Mutating an antibody Fv against HPr

The target is the phosphocarrier protein HPr from Bacillota: MQQFFYTVKDENGLHARPAGLLTQCAKACSSDIRIVKGEKSADAKRLFSVMALGVAVRDEIAFQIEGPDEEADCAKLKSFCEENF

The starting Fv, with heavy chain (HC) and light chain (LC) each numbered sequentially: VH: EVQLLESGGGLVQPGGSLRLSCAASGFTIDSGVMMWVRQAPGKGLEWVSSIYGDGANIFYADTVKGRFTISRDNSKNTLYLQMNSLRAEDTAVYYCARLDDATGELESYWGQGTLVTVSS VL: QSALTQPASVSGSPGQSITISCTGTSSDIGAGYLVSWYQQHPGKAPKLMIYDDSSRASGVSNRFSGSKSGNTASLTISGLQAEDEADYYCSSLDINSEFVFGTGTKVTVL

A model of the two together, with the target as the first chain:
């Protein structure tokens, strides 16, 4: 399993546009990907569950990536986060 | 066992206000997405508004922004739609609906709808 | 957001297969958002049939199948039966987090 933390920069948090882009990025990955905020988590490939996390600007979230391609997928998701929210 | 029951529809004059309620049972409304979808007589489905999770993400169709407010009361497990400045084109059956994809399968639940008629 | 485009009607005889198209834009289906399909009988609430482009909802017959290519999703009903006569709507999210429904298709079983 790979894991990284990200602090959200988007002033509107993980709202529909970045959540939709994230879901697309996650679906292109072969790994199982979870987003964790406190005690809540969601499958990054599940748009409604991601949006229900209620991630706001400056919230720290964790990505947990597991699969045969987890290292490559982890690097892809890190770049995606820096570029998009 | 999941049930959604809308109420509060009726006849109202243009410019008037109405509040719709959707009583939920079998789940808690502070998870997943809750939404209002309307259908004018003989017409298709039109999304109105959505509220996600604990209320952090709320969205409105452009046709209702500034006039309608989605909200909820978690203690009553009830979703609301406050409708102000009503227009004839708001005449429709209003459905309360829930989507939840947390298990990997999409669960979809709809009420039977409540009719709102906006007429002089 | 503009509604997703569907044919106004499609008809078929019992036992035939029919396909309903749902065409969006680069801001919804074409942006990779997943498509759902709903069935609505007269006077009833919509019922989810297909989600995630091609997954059947719980309890839905394998006669219903979904697919997507580019900006267009398709619902296929094989082995058409009288009970399949209903209105069908596709739906997706768009890049603004707005739900978009299709214009609706009336299916008639001849």
């Amino acid at each position: 399993m790979q894991q990284f933390f990200y602090t959200v920069k988007d002033e509107n948090g993980l709202h529909a546009r970045p959540a939709g882009l994230l879901t697309q990025c996650a679906k292109a990955c072969s790994s199982d990907i979870r987003i964790v905020k406190g005690e809540k988590s969601a499958d990054a490939k599940r748009l409604f569950s991601v949006m229900a996390l209620g991630v706001a600007v400056r919230d720290e979230i964790a990505f947990q990536i597991e699969g045969p391609d987890e290292e490559a997928d982890c690097a892809k998701l890190k770049s995606f986060c820096e570029e998009n929210f | 066992e999941v049930q959604l029951l809308e109420s509060g529809g009726g006849l109202v004059q243009p410019g008037g206000s109405l509040r719709l309620s959707c009583a939920a049972s079998g789940f808690t409304i502070d998870s997943g997405v809750m939404m209002w979808v309307r259908q004018a007589p003989g017409k298709g489905l039109e999304w109105v508004s959505s509220i996600y999770g604990d209320g952090a993400n709320i969205f409105y169709a452009d046709t209702v922004k500034g006039r309608f407010t989605i909200s909820r009361d978690n203690s009553k497990n009830t979703l609301y739609l406050q409708m102000n400045s009503l227009r004839a084109e708001d005449t429709a059956v209003y459905y309360c609906a829930r989507l939840d994809d947390a298990t990997g399968e999409l669960e979809s639940y709809w009420g039977q709808g409540t009719l709102v008629t906006v007429s002089s | 957001q503009s509604a997703l485009t569907q044919p106004a009607s499609v008809s078929g005889s019992p036992g035939q297969s029919i396909t309903i198209s749902c065409t969006g834009t680069s801001s919804d289906i074409g942006a990779g958002y997943l498509v759902s399909w709903y069935q609505q009988h007269p006077g009833k609430a919509p019922k989810l049939m297909i989600y995630d482009d091609s997954s059947r909802a719980s309890g839905v017959s394998n006669r219903f199948s979904g697919s997507k290519s580019g900006n267009t999703a398709s619902l296929t009903i094989s082995g058409l039966q009288a009970e399949d006569e209903a209105d069908y709507y596709c739906s997706s999210l768009d890049i603004n987090s707005e739900f978009v429904f299709g214009t609706g298709t009336k299916v008639t079983v001849l």

All structures and outcomes here are computed predictions, plausible but never measured.

1. LC F99, in CDR-L3, rests against HPr F48. Is predicted binding better after LC F99I, or not? Better, yes, and this mutant replaces the starting design as the reference. The isoleucine has no lasting contact with HPr, and LC S97 stops leaning on HPr A16, so the contacts do not explain the gain.

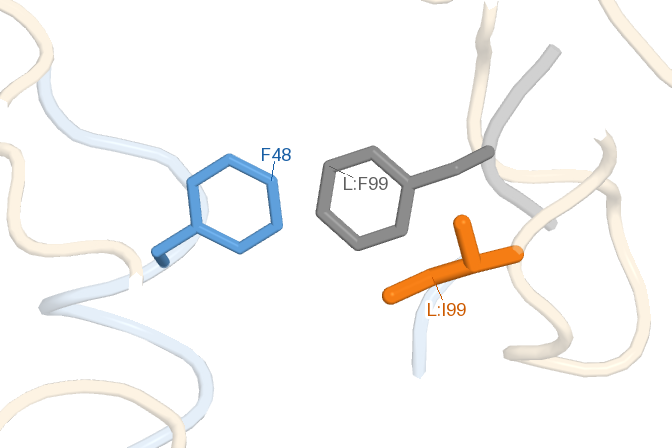
LC F99I near HPr F48, with the old side chain gray, the new one orange and the target's residues blue. Here and below, any dashes link polar atoms that lie close in one sampled model; a bond that most other predictions lack is treated as absent in the text.

2. HC Y52, in CDR-H2, covers HPr F48, M51 and A52 on one helix. Does HC Y52N compromise predicted binding? No, it is about the same, and the reference stays. Asparagine reaches only M51, and HC N57 and F59 lose their hold on that residue. New contacts, including LC Y33 with HPr R17 and G20, may compensate in this setting.

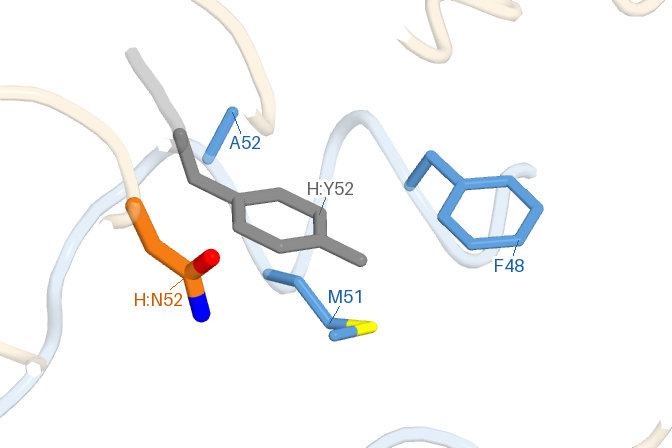
HC Y52N with HPr F48, M51 and A52.

3. LC L34, in CDR-L1, only grazes HPr K27. What does LC L34D do to predicted binding? It strengthens it, and the mutant becomes the reference. Aspartate forms a salt bridge with K27, which probably pays because it gives the positive lysine a charged partner that leucine could not supply.

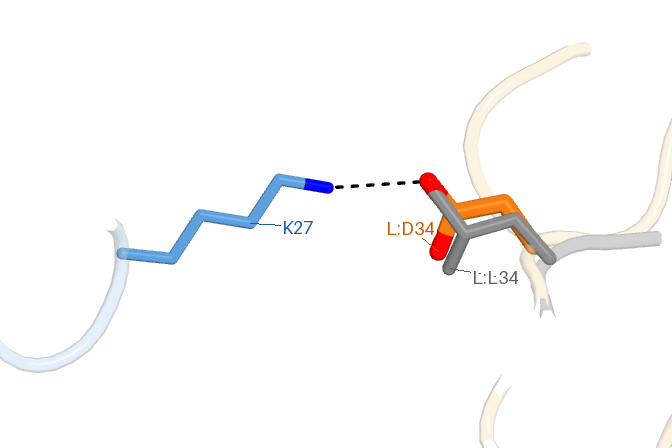
LC L34D with HPr K27.

4. HC G53, in CDR-H2, just brushes HPr A52. Is HC G53E predicted to bind more tightly or more loosely than the reference? Much more loosely, so it is dropped. Glutamate presses against A52, while HC Y52 loses that contact and hydrogen bonds from HC N57 to HPr M51 and HC A102 to HPr S49 disappear. There seems to be too little room here for a large side chain.

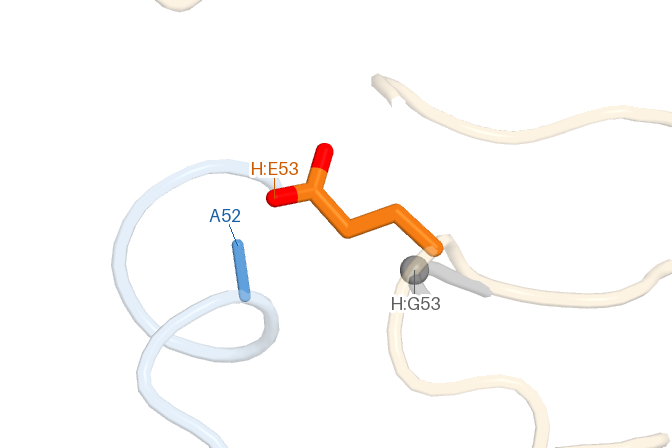
HC G53E with HPr A52, the old binder laid onto the new pose.

5. HC G32, in CDR-H1, also lies at the fringe of HPr A52. Does HC G32D make the binder less effective in the model? Yes, less effective, and glycine stays. Aspartate finds no stable partner, and HC D101 loses its hydrogen bond to the HPr L47 backbone. Replacing glycine may disturb the neighboring CDR-H3.

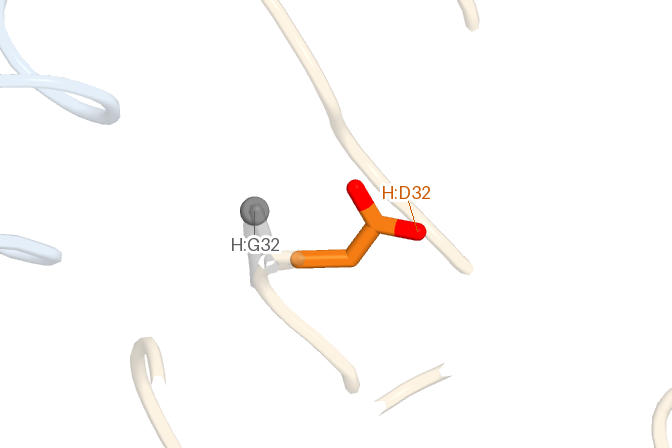
HC G32D, with no target residue close enough to be drawn.

6. HC Y52 covers HPr F48, M51 and A52, HC N57 hydrogen-bonds to the M51 backbone, HC F59 lies against M51, and HC L106 against F48. Is predicted binding lost with HC Y52G/N57L/F59L/L106Y? Yes, it declines sharply, and the mutant is set aside. The pose shifts: HC L57 meets HPr H15 and M51, HC Y106 meets HPr R46, and HC G52 and L59 hardly reach the target. HC D101 loses its hydrogen bonds to the backbone of HPr L47, F48 and S49. Dismantling the cover over F48 and M51 is a plausible cause, though no single mutation can be blamed.

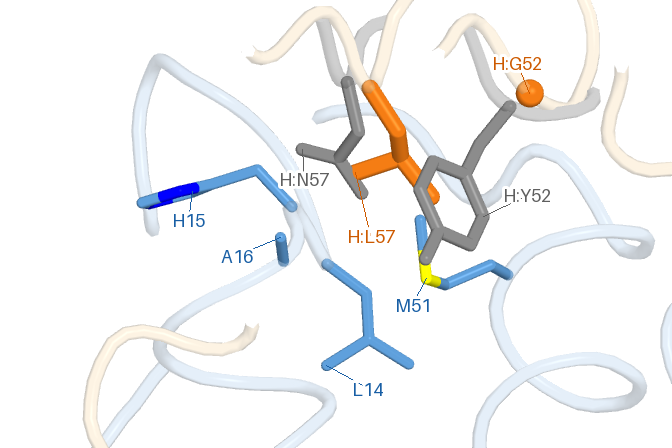
HC N57L/Y52G with HPr L14, H15, A16 and M51, the old binder laid onto the new pose.

7. HC G32 grazes HPr A52, the HC A102 backbone hydrogen-bonds to HPr S49, LC D52 forms a salt bridge with HPr R46, and LC S97 hydrogen-bonds to the HPr A16 backbone. Is predicted binding better after HC G32P/A102W with LC D52S/S97G, or not? It is worse, and none is kept. Proline meets HPr F48 and S49 and tryptophan meets HPr S41, but those polar links go, as does the salt bridge from HC D101 to R46. The added packing probably cannot repay these losses.

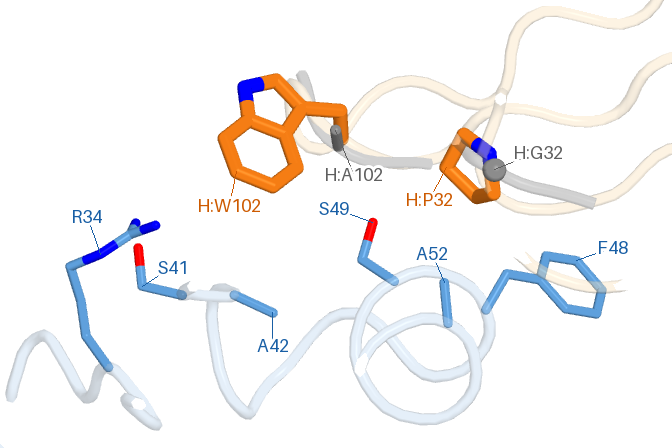
HC A102W/G32P with HPr R34, S41, A42, F48, S49 and A52.

8. HC L99, in CDR-H3, sits against HPr F48. Does HC L99I compromise predicted binding? No, binding is intact but no better, so the reference stands. Isoleucine makes the same contact, suggesting that either hydrophobic shape suits the ring.

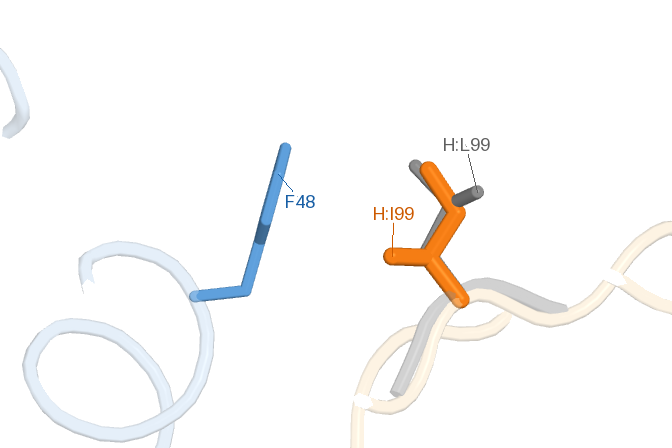
HC L99I with HPr F48.

9. HC V33 touches HPr F48, HC F59 touches HPr M51, LC D34 pairs with HPr K27, and LC L93 meets HPr A16, L47 and M51. What does HC V33L/F59M with LC D34Y/L93V do to predicted binding? Nothing notable, and the reference is unchanged. The HC replacements keep their partners, and LC V93 lies against L47 and F48. Tyrosine rests along K27, which gains a hydrogen bond to the LC G32 backbone. These contacts may offset the lost salt bridge and the lost links from LC A31 to HPr Q24 and LC Y33 to A16.

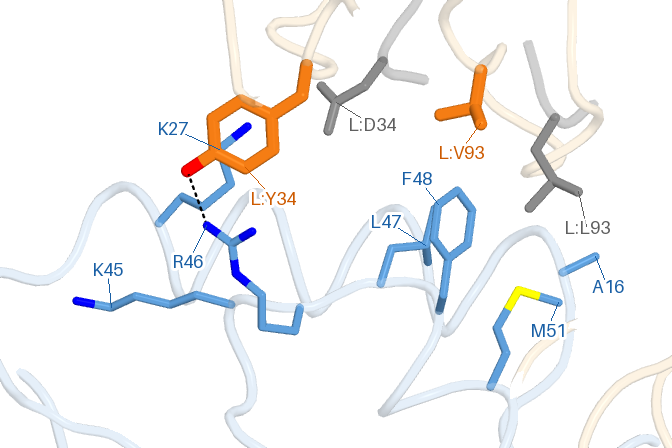
LC L93V/D34Y with HPr A16, K27, K45, R46, L47, F48 and M51.

10. HC G32, Y52 and N57 face the helix running from HPr F48 to A52, while LC Y33 hydrogen-bonds to the backbone of HPr A16 and R17 and touches A16 and L47. Is HC G32Y/Y52D/N57Y with LC Y33L predicted to bind more tightly or more loosely? Far more loosely, and it is discarded. The model cannot place the binder reliably, so no new contacts can be read. Putting a charge against a hydrophobic patch may contribute, but the mutations cannot be separated.

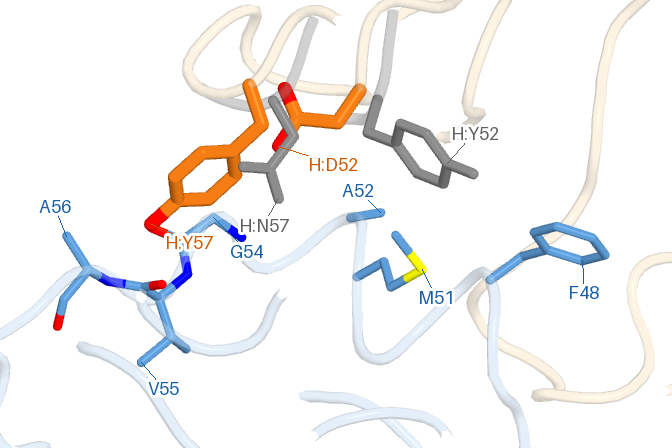
HC N57Y/Y52D with HPr F48, M51, A52, G54, V55 and A56, the mutant laid onto the earlier design's pose.

11. HC F59, in CDR-H2, lies against HPr M51. Does HC F59K make the binder less effective in the model? Yes, and phenylalanine stays. Lysine makes no lasting contact, and HC Y52 slips off HPr F48 and A52. This position probably needs a nonpolar side chain, which fits methionine being tolerated within mutant 9.

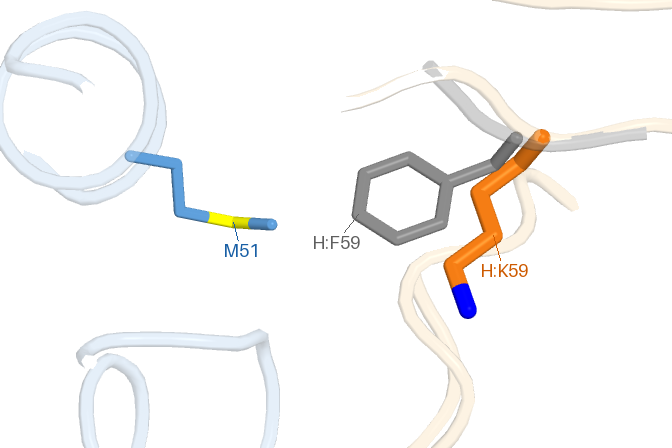
HC F59K with HPr M51.

12. HC A56 touches HPr G54 in a loop, HC L99 touches HPr F48, the HC A102 backbone bonds to HPr S49, and LC D94 skims HPr A16. Is predicted binding lost with HC A56T/L99I/A102S and LC D94S? No, it is gained, and all four enter the reference. Every position keeps its contact, so the contacts offer no explanation. HC L99I was neutral alone, which points to the other mutations or to the combination.

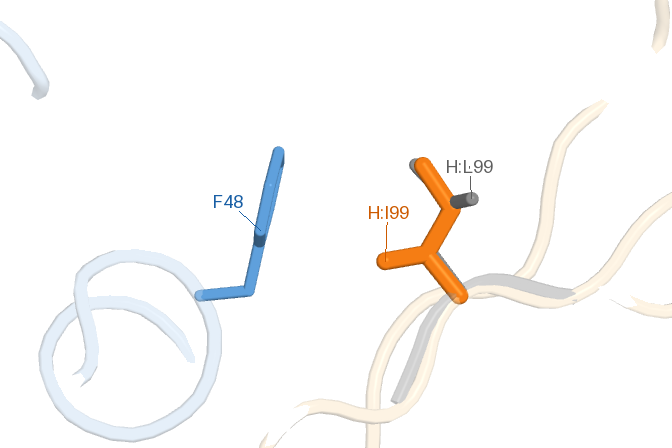
HC L99I with HPr F48.

13. HC Y52 covers HPr F48, M51 and A52, HC G53 brushes A52, HC T56 touches HPr G54, and HC G104 grazes HPr R46. Is predicted binding better after HC Y52H/G53R/T56I/G104F, or not? It is far worse, and the reference stays. No trustworthy pose emerges. Crowding at HC 53 would fit mutant 4, although any of these mutations could contribute.

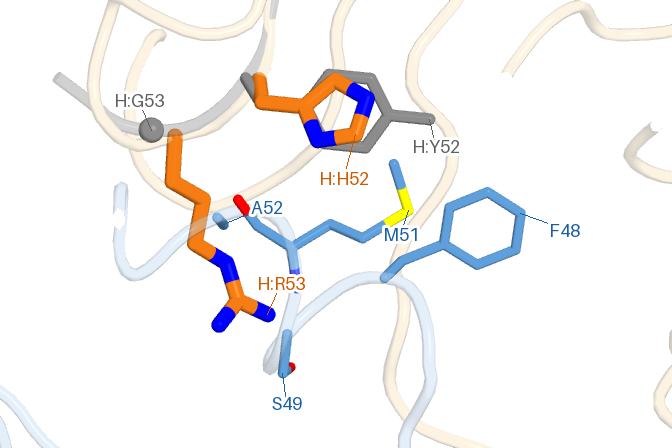
HC Y52H/G53R with HPr F48, S49, M51 and A52, the mutant laid onto the earlier design's pose.

14. HC D54, in CDR-H2, forms a salt bridge with HPr K40 on a strand. Does HC D54S compromise predicted binding? No, it holds about level, and the mutation is not adopted. Serine hydrogen-bonds to K40, while HC T56 leaves HPr G54. A neutral polar partner appears sufficient for this lysine.

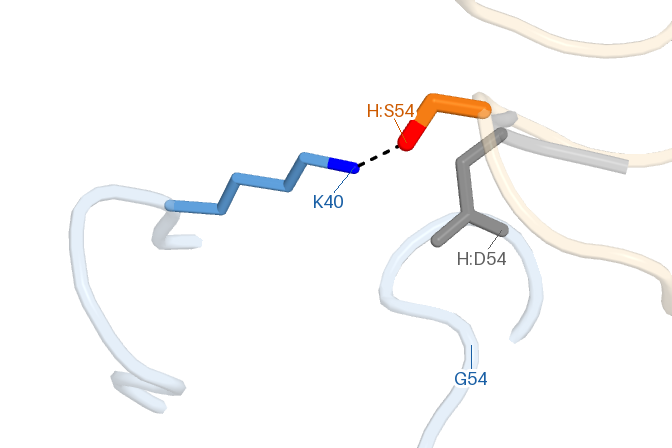
HC D54S with HPr K40 and G54.

15. HC Y52 still covers HPr F48, M51 and A52. What does HC Y52N do to predicted binding in the present reference? It weakens it greatly, so tyrosine stays. As in mutant 2, asparagine reaches only M51, and HC N57 and F59 let go of it. This time CDR-H2 gains hydrogen bonds to the backbone of HPr A52 and G54. The contacts do not clearly explain the different outcome, but tolerance for losing the ring apparently depends on the surrounding sequence.

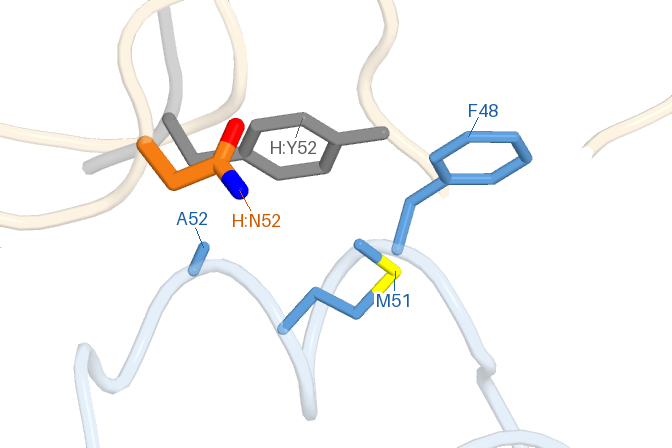
HC Y52N with HPr F48, M51 and A52.

16. HC D101, in CDR-H3, rests against HPr R46 and F48, forms a salt bridge with R46, and hydrogen-bonds to the S49 side chain and the backbone of L47, F48 and S49. Is HC D101N predicted to bind more tightly or more loosely? Much more loosely, and aspartate stays. Asparagine keeps the packing and the S49 bonds but loses the salt bridge and the other backbone bonds, and HC S102 releases S49. Charge is the likely reason: a carboxylate suits both the arginine and the free backbone NH groups at the start of a helix.

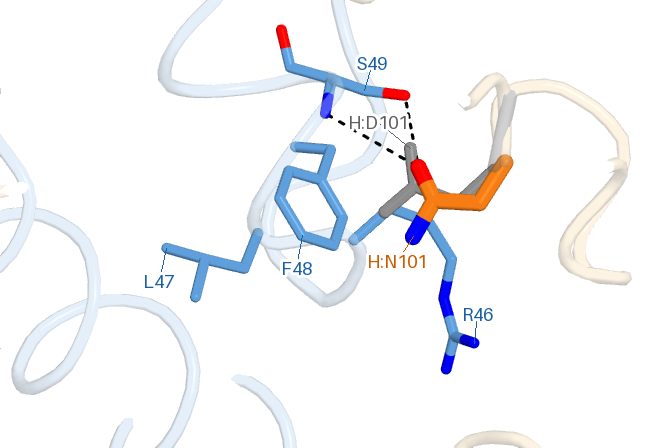
HC D101N with HPr R46, L47, F48 and S49.

17. HC Y52 covers HPr F48, M51 and A52, and HC D54 pairs with HPr K40. LC Y33 and L93 both touch HPr A16 and L47, with Y33 also bonding to the A16 backbone. Does HC Y52F/D54S with LC Y33F/L93Y make the binder less effective in the model? No, about equally effective, and the reference stands. HC F52 keeps the ring's contacts, HC S54 makes a backbone bond with A52, LC F33 meets HPr G20 and L47, and LC Y93 extends to F48 and M51. Broader packing may balance the lost salt bridge and lost hydrogen bonds to A16.

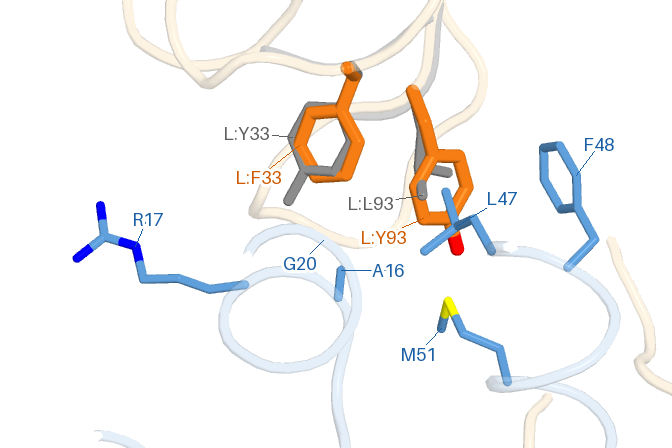
LC L93Y/Y33F with HPr A16, R17, G20, L47, F48 and M51.

18. HC G53 brushes HPr A52, the LC A31 backbone bonds to HPr Q24, LC L93 touches HPr A16 and L47, and LC I95 skims HPr A16 and R17. Is predicted binding lost with HC G53Y and LC A31D/L93I/I95N? Yes, it falls steeply, and none is kept. Tyrosine meets HPr S49 and A52, LC I93 meets A16, F48 and M51, and LC D31 and N95 make only glancing contact. The Q24 bond goes, as do the links from HC D101 to HPr R46 and HC S102 to S49. Bulk at HC 53 is again a suspect, though it is not isolated here.

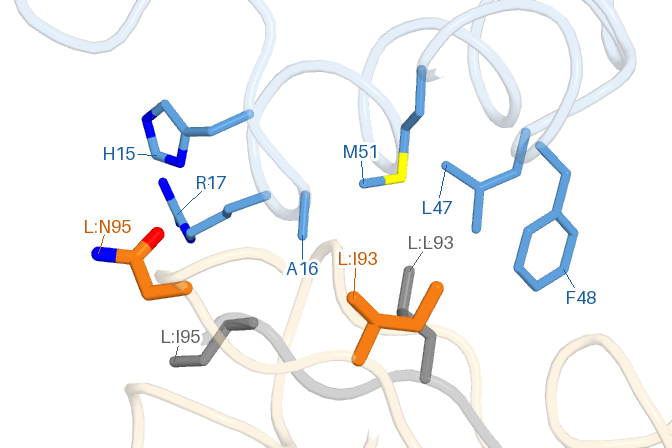
LC L93I/I95N with HPr H15, A16, R17, L47, F48 and M51.

The best design is mutant 12, carrying HC A56T/L99I/A102S and LC L34D/D94S/F99I. It has a confidently modelled interface and is predicted to bind far better than the start: VH: EVQLLESGGGLVQPGGSLRLSCAASGFTIDSGVMMWVRQAPGKGLEWVSSIYGDGTNIFYADTVKGRFTISRDNSKNTLYLQMNSLRAEDTAVYYCARIDDSTGELESYWGQGTLVTVSS VL: QSALTQPASVSGSPGQSITISCTGTSSDIGAGYDVSWYQQHPGKAPKLMIYDDSSRASGVSNRFSGSKSGNTASLTISGLQAEDEADYYCSSLSINSEIVFGTGTKVTVL

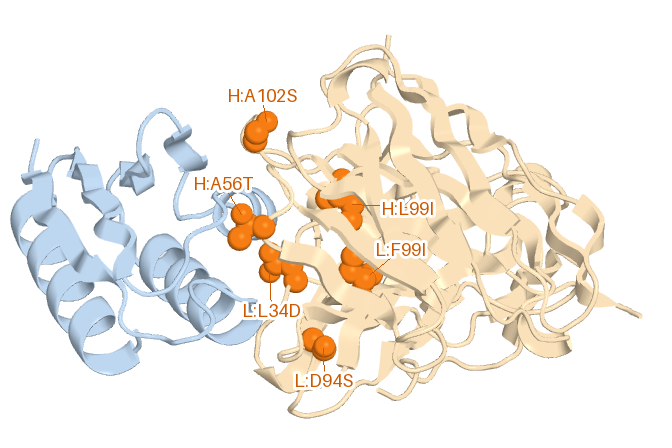
The whole final complex, with HPr pale blue, the binder pale orange and side chains that differ from the start as orange spheres.

Against HPr, the predictions favor an aspartate at HC 101, pairing with HPr R46 and capping the helix at L47 to S49, supported by LC D52 and the HC 102 backbone. They favor hydrophobic cover for HPr F48 and M51: aliphatic side chains at HC 33, 99 and 106, an aromatic ring at HC 52 and a nonpolar residue at HC 59, with HC N57 bonding to the M51 backbone. LC Y33 and L93 cover HPr A16 and L47 and appear to accept some substitution. At the edges, aspartate beats leucine at LC 34 opposite HPr K27, while aspartate or serine serves at HC 54 opposite HPr K40.

The predictions favor keeping glycine at HC 32 and 53, where every mutant with a replacement fared worse. They argue against neutralizing HC D101, placing a charge beside HPr M51, or assuming that a mutation tolerated in one reference will be tolerated in another.